# Antibody replacements against a Bacteroidota PPM-type phosphatase domain-containing protein

Target sequence: MISYADAPITFYMYSDGYQDQLGGPMDKKFMRRRFKELLFDIHQEPMSYQYHILEKTLREWMDGRKQLDDILIIGMRLD

Starting heavy (HC) and light (LC) variable domains, each numbered sequentially: VH: QVQLQQSGADLVRPGASVKLSCTASGFTLTFKPLHWVKQRPEQGLEWIGRILVDISYTKYAPKFQDKATLTADTSSNTAYLQLSSLTSEDTAVYYCGRRVDYSSWGQGTTLTVSS VL: DIVMTQSQKLMSTSVGDRVSITCKASQIVGKFVAWYQQKPGQSPKPLIYLASNRLTGVPDRFTGSGSGTDFTLTINNVQSDDLADYFCLQAKSTTDTFGAGTKLELK

Every structure and binding outcome here is predicted rather than measured.

## HC Lys32 to Leu and HC Ile55 to Tyr

What happens to binding when these replacements enter CDR-H1 and CDR-H2?

Predicted binding increases, and this variant becomes the template for the next round. HC Tyr55 keeps isoleucine's contacts with target Pro25 and Trp61 and also reaches Lys28 and Arg34. HC Leu32 only grazes target Leu38 and Asp41, where lysine packed against Asp41. The broad aromatic ring plausibly helps, though neither replacement is tested alone.

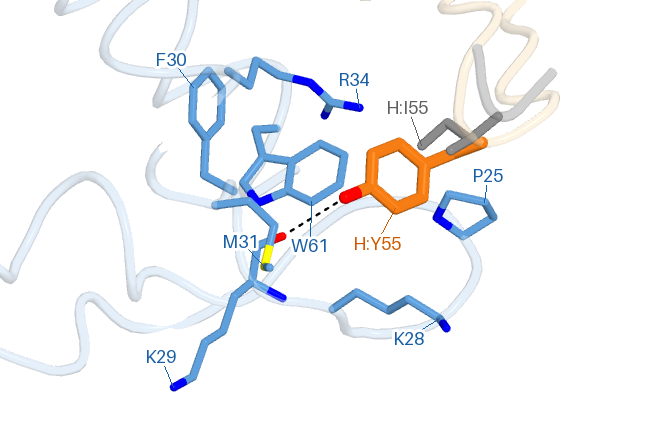
HC Ile55 (gray) to Tyr (orange), with target residues including Pro25, Lys28, Arg34 and Trp61 in blue. These views use one predicted model apiece and draw its polar contacts as dashes; the discussion ignores those that don't recur across predictions.

## HC Arg99 to Phe and LC Leu50 to Lys

Would this pair in CDR-H3 and CDR-L2 count as affinity-maturing?

No, it sharply erodes predicted affinity. HC Arg99 forms salt bridges with target Asp41 and Glu45 while packing on Ile42 and Ile53; phenylalanine keeps only Ile53. LC Lys50 trades packing on target His52 for a salt bridge to Glu55, which apparently cannot compensate.

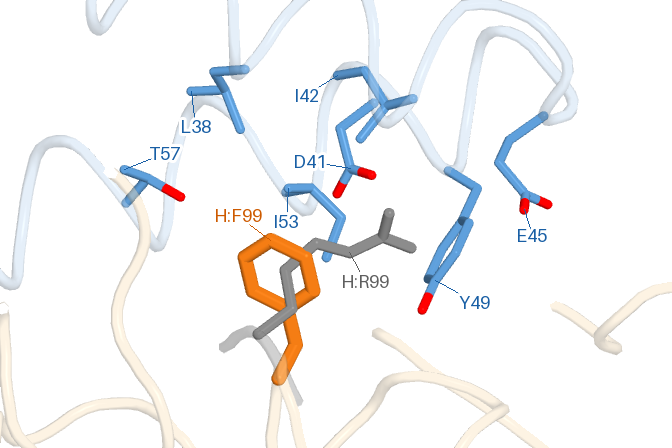
HC Arg99 to Phe, with target Asp41, Ile42, Glu45 and Ile53.

## HC Arg50 to Tyr and LC Tyr49 to Phe

Is this variant, altered in CDR-H2 and the LC framework, worth pursuing?

No, it is predicted to bind far worse. HC position 50 loses its salt bridge to target Glu60. LC Phe49 still packs on target Ser48, Tyr49 and His52 but, lacking a hydroxyl, drops the hydrogen bonds to Ser48 and the Tyr49 backbone. Either polar loss could matter.

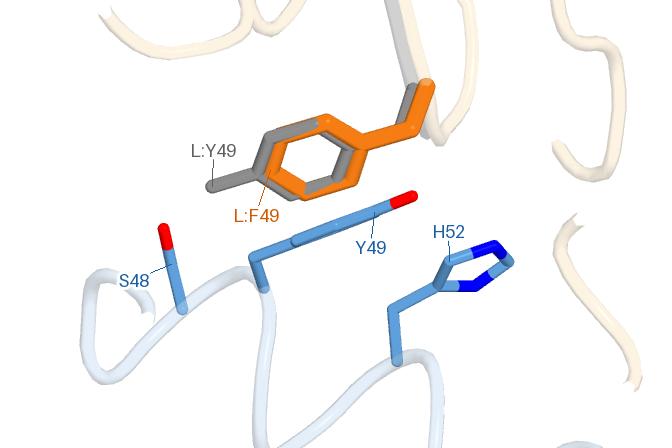
LC Tyr49 to Phe, with target Ser48, Tyr49 and His52.

## HC Asp101 to Asn and LC Phe32 to Trp

Do these CDR-H3 and CDR-L1 replacements give the better binder?

No, it is predicted worse. HC Asn101 keeps the hydrogen bond to target Tyr49, and LC Trp32 covers target Tyr51, His52, Glu55 and Arg59, where phenylalanine made only glancing contact. However, HC Val100 loses its backbone hydrogen bond to target Lys56. The extra bulk may shift the fit, but the contacts offer no clear explanation.

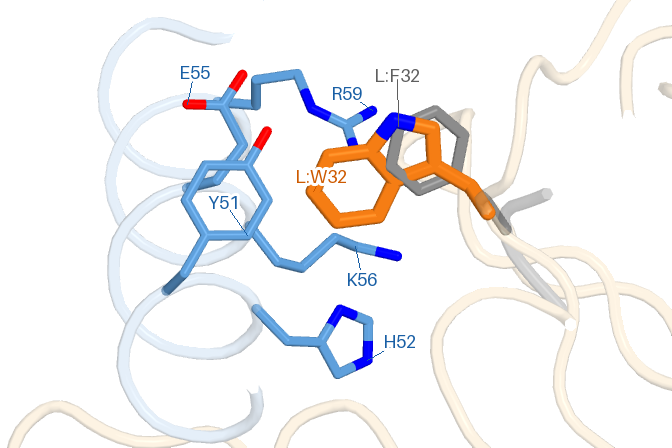
LC Phe32 to Trp, with target Tyr51, His52, Glu55 and Arg59.

## HC Val100 to Leu and LC Thr56 to Ser

How does binding respond to these conservative replacements in CDR-H3 and CDR-L2?

Predicted binding falls steeply. HC Val100 sits against target Ile53, Lys56 and Thr57 on a helix. Leucine reaches Glu60 but loses Ile53 and the backbone hydrogen bond to Lys56, suggesting that the shorter side chain fits better. LC position 56 gives up only a faint touch on target Pro46.

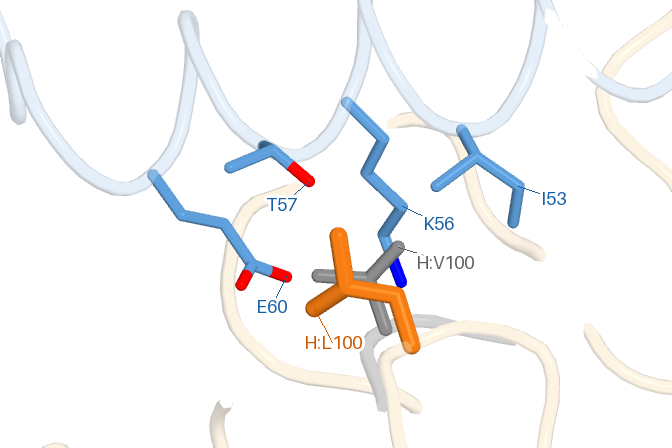
HC Val100 to Leu, with target Ile53, Lys56, Thr57 and Glu60.

## HC Asp54 to Phe and HC Lys59 to Tyr

Does exchanging two CDR-H2 charges for aromatic rings mature affinity?

Yes, predicted affinity improves, and both replacements join the template. Salt bridges to target Arg34 and Asp63 disappear; instead, HC Phe54 packs on target Met31 and Arg34, and HC Tyr59 on Pro25. Exposed salt bridges often contribute little, so covering nonpolar surface may be worth more. HC Tyr55 leaves target Pro25 and Lys28 and now hydrogen-bonds to Arg34 and the Phe30 backbone.

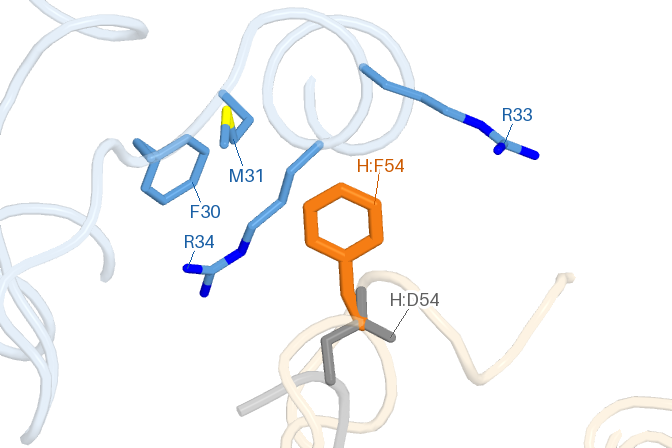
HC Asp54 to Phe, with target Met31 and Arg34.

## HC Phe31 to Tyr and HC Asp101 to Glu

Are these modest changes to CDR-H1 and CDR-H3 worth pursuing?

No, the prediction is far worse, with no reliable binding pose. In the template, HC Phe31 lies against target Arg33, Arg34 and Glu37, and HC Asp101 hydrogen-bonds to target Tyr49. Glutamate's extra length might spoil that bond, but the cause remains uncertain.

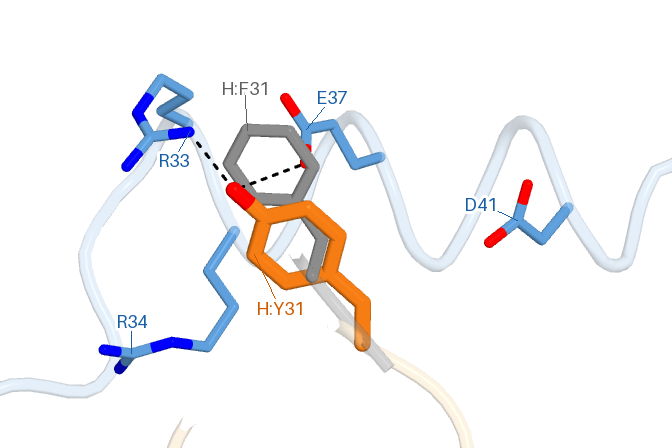
HC Phe31 to Tyr, with target Arg33, Arg34 and Glu37.

## HC Phe31 to Pro and HC Tyr57 to Ile

Is the variant without these CDR-H1 and CDR-H2 aromatics the better binder?

No, it is predicted much worse. HC Tyr57 spans target Gly24, Pro25, Met26 and Trp61, whereas isoleucine reaches only Pro25. HC Pro31 gains a backbone hydrogen bond to target Arg34 and contact with Leu38, but no longer packs on Arg33 or Arg34. Lost aromatic coverage is a likely cost.

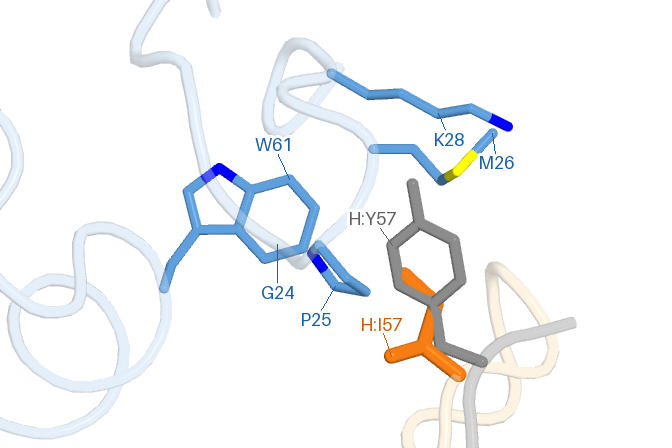
HC Tyr57 to Ile, with target Gly24, Pro25, Met26 and Trp61.

## HC Tyr55 to Trp and HC Asp101 to Leu

What happens to binding with more hydrophobic residues at these positions?

Predicted binding drops heavily, and the model cannot place the antibody with confidence. Tryptophan lacks the hydroxyl of HC Tyr55, and leucine cannot reproduce the side-chain hydrogen bond from HC Asp101 to target Tyr49. Either could be responsible.

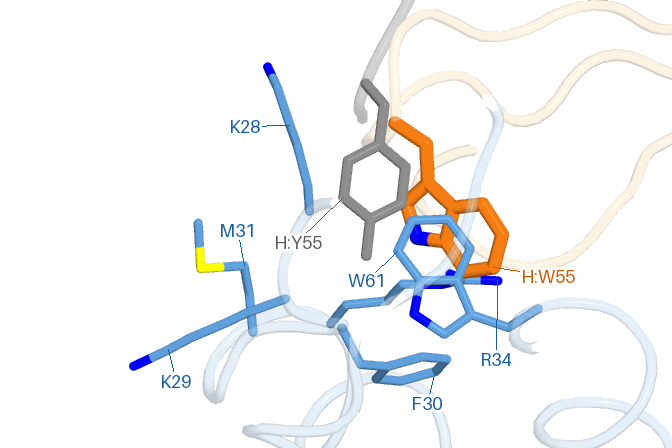
HC Tyr55 to Trp, laid onto the template's pose, with target Phe30, Arg34 and Trp61.

## HC Tyr55 to Ile and LC Thr94 to Val

Would this CDR-H2 reversion and CDR-L3 replacement be affinity-maturing?

No, they greatly erode predicted affinity. HC Ile55 packs on target Pro25 and Trp61 but loses the hydrogen bonds to Phe30 and Arg34, and neighbouring HC Leu52 and Phe54 also lose Arg34. LC Val94 keeps threonine's contacts with target Glu60 and Asp63, making the missing tyrosine the likelier cause.

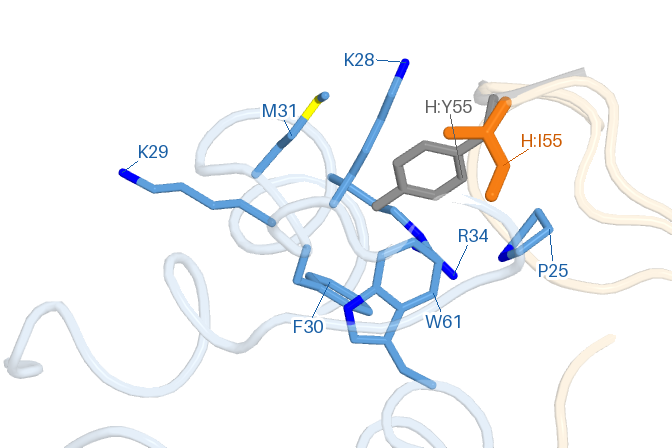
HC Tyr55 to Ile, with target Pro25, Phe30, Arg34 and Trp61.

## HC Arg99 to Met and LC Phe32 to Tyr

Is this combination worth pursuing for binding?

No, it is expected to bind far worse, and its pose is uncertain. Methionine is long and flexible but cannot form arginine's salt bridges with target Asp41 and Glu45. The effect of adding a hydroxyl to LC Phe32, which rests on target Arg59, cannot be separated.

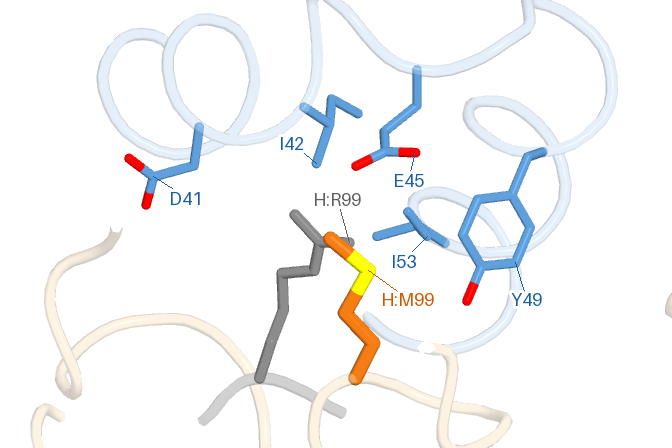
HC Arg99 to Met, with target Asp41, Ile42, Glu45 and Ile53.

## HC Leu32 to Phe and HC Arg99 to Ile

Does this variant bind better than the template?

No, it is predicted far worse. HC Phe32 extends its packing from target Asp41 to Glu37 and Leu38, but HC Ile99 makes no consistent contact, and HC Asp101 loses target Tyr49. Every uncharged replacement tried for HC Arg99 accompanies a large decline, suggesting that its charge and reach matter.

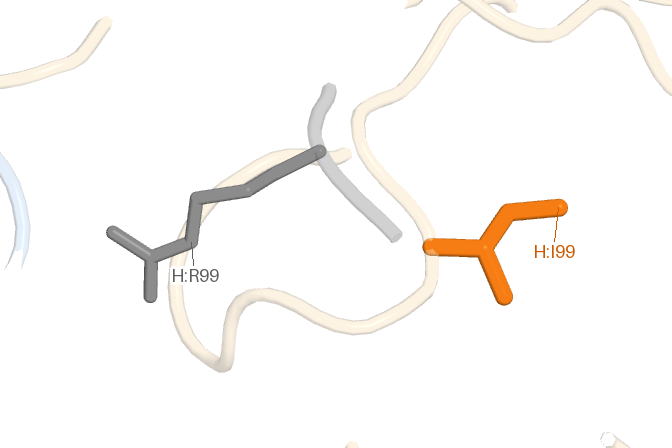
HC Arg99 to Ile, with the template laid onto the new pose and no target residue near enough to draw.

## HC Phe31 to Tyr and HC Tyr55 to Leu

What does this pairing do to binding?

Predicted binding decreases sharply. HC Tyr31 preserves phenylalanine's contacts with target Arg33, Arg34 and Glu37. HC Leu55 keeps only target Trp61, losing both hydrogen bonds and the packing on Arg34, which again points toward position 55.

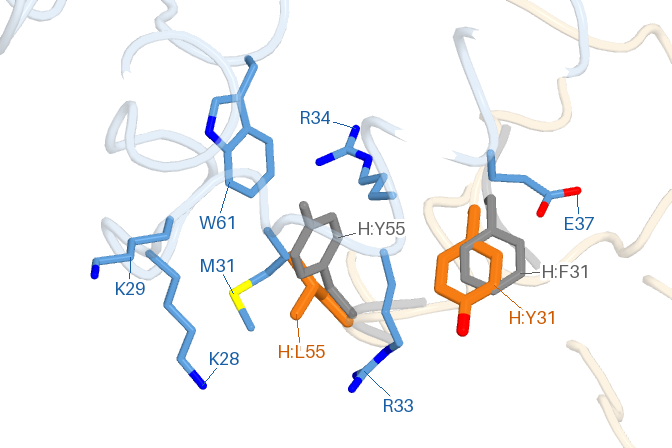
HC Tyr55 to Leu and HC Phe31 to Tyr, with target Arg33, Arg34, Glu37 and Trp61.

## HC Leu32 to Lys and LC Lys92 to Asp

Do these charge changes in CDR-H1 and CDR-L3 mature affinity?

No, predicted affinity is far lower, and no convincing pose emerges. HC Lys32 restores a starting residue beside target Asp41, while LC Lys92 hydrogen-bonds to target Arg59 through its backbone, which aspartate could also do. These contacts do not explain the result.

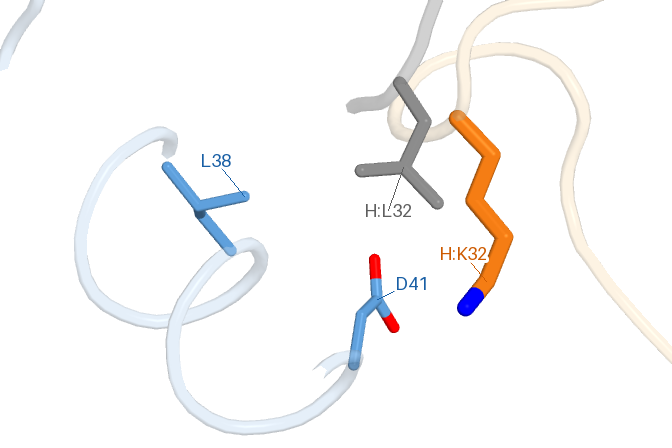
HC Leu32 to Lys, with target Leu38 and Asp41.

## HC Tyr55 to Asn and LC Tyr49 to Asn

Is a variant with small amides at these positions worth pursuing?

No, it is modelled as binding far worse, without a dependable pose. Asparagine can hydrogen-bond, but probably lacks the reach and surface to replace HC Tyr55 against target Arg34 and Trp61, or LC Tyr49 against target Tyr49 and His52.

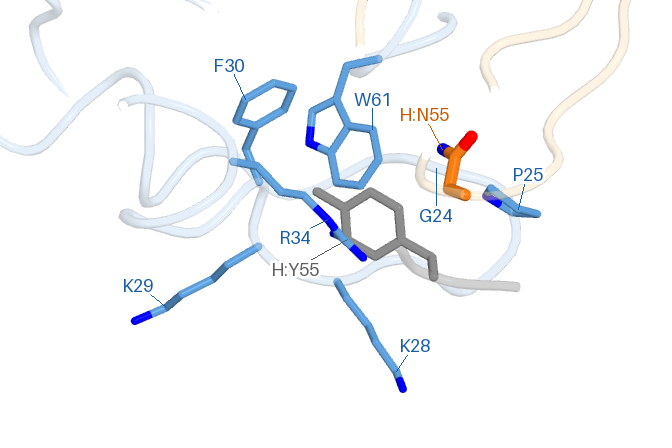
HC Tyr55 to Asn, with target Phe30, Arg34 and Trp61.

## HC Phe31 to Lys and HC Val100 to Glu

Does introducing these two charges make the better binder?

No, it is predicted far worse, with its placement unresolved. Lysine at HC position 31 could pair with target Glu37 but would also face Arg33 and Arg34. Glutamate at HC position 100 could pair with target Lys56 but lies near Glu60. Repulsion or lost nonpolar packing may outweigh either attraction.

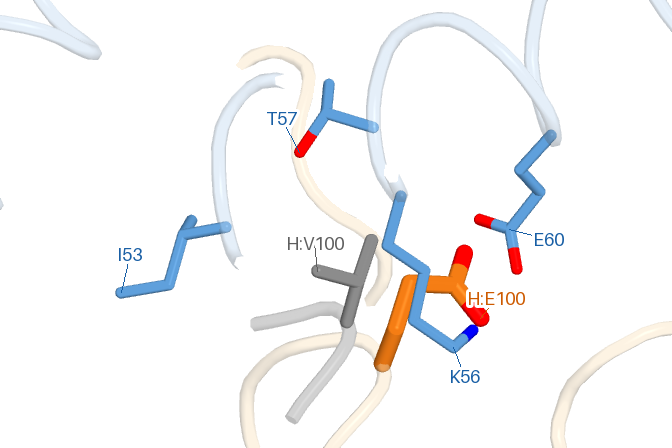
HC Val100 to Glu, laid onto the template's pose, with target Lys56, Thr57 and Glu60.

## What the predictions favor

The best design carries HC Lys32 to Leu, Asp54 to Phe, Ile55 to Tyr and Lys59 to Tyr. It is predicted to bind far better than the start, with a confidently modelled interface.

Final sequences: VH: QVQLQQSGADLVRPGASVKLSCTASGFTLTFLPLHWVKQRPEQGLEWIGRILVFYSYTYYAPKFQDKATLTADTSSNTAYLQLSSLTSEDTAVYYCGRRVDYSSWGQGTTLTVSS VL: DIVMTQSQKLMSTSVGDRVSITCKASQIVGKFVAWYQQKPGQSPKPLIYLASNRLTGVPDRFTGSGSGTDFTLTINNVQSDDLADYFCLQAKSTTDTFGAGTKLELK

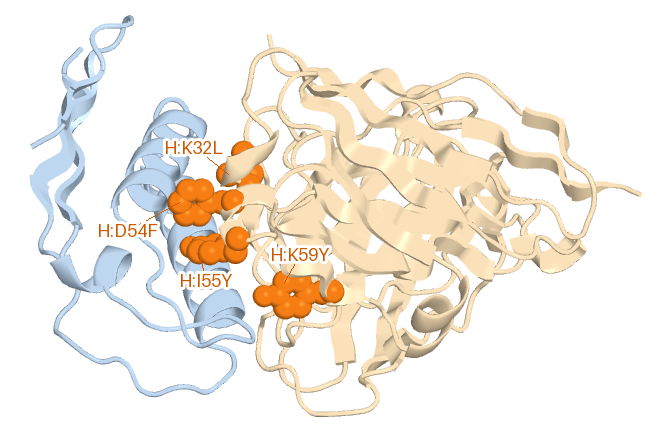
The final complex, with the target pale blue, the antibody pale orange and the replaced side chains as orange spheres.

Because replacements come in pairs, individual preferences are inferences. The predictions favor aromatics at HC positions 54, 55, 57 and 59 over target Pro25, Met31, Arg34 and Trp61, especially a tyrosine at 55 that both packs and hydrogen-bonds. They also favor HC Phe31 against target Arg33, Arg34 and Glu37.

On the target's acidic helical surfaces, they favor arginines: HC Arg98 at Asp41, HC Arg99 at Asp41 and Glu45, and HC Arg50 at Glu60. Compact HC Val100 suits target Lys56 and Thr57, while HC Asp101 and LC Tyr49 supply a hydrogen bond and a ring, respectively, at target Tyr49.

They disfavor neutralizing HC Arg50 or Arg99, shrinking the CDR-H2 aromatics, lengthening HC positions 100 and 101, and adding bulk merely to touch more of the target.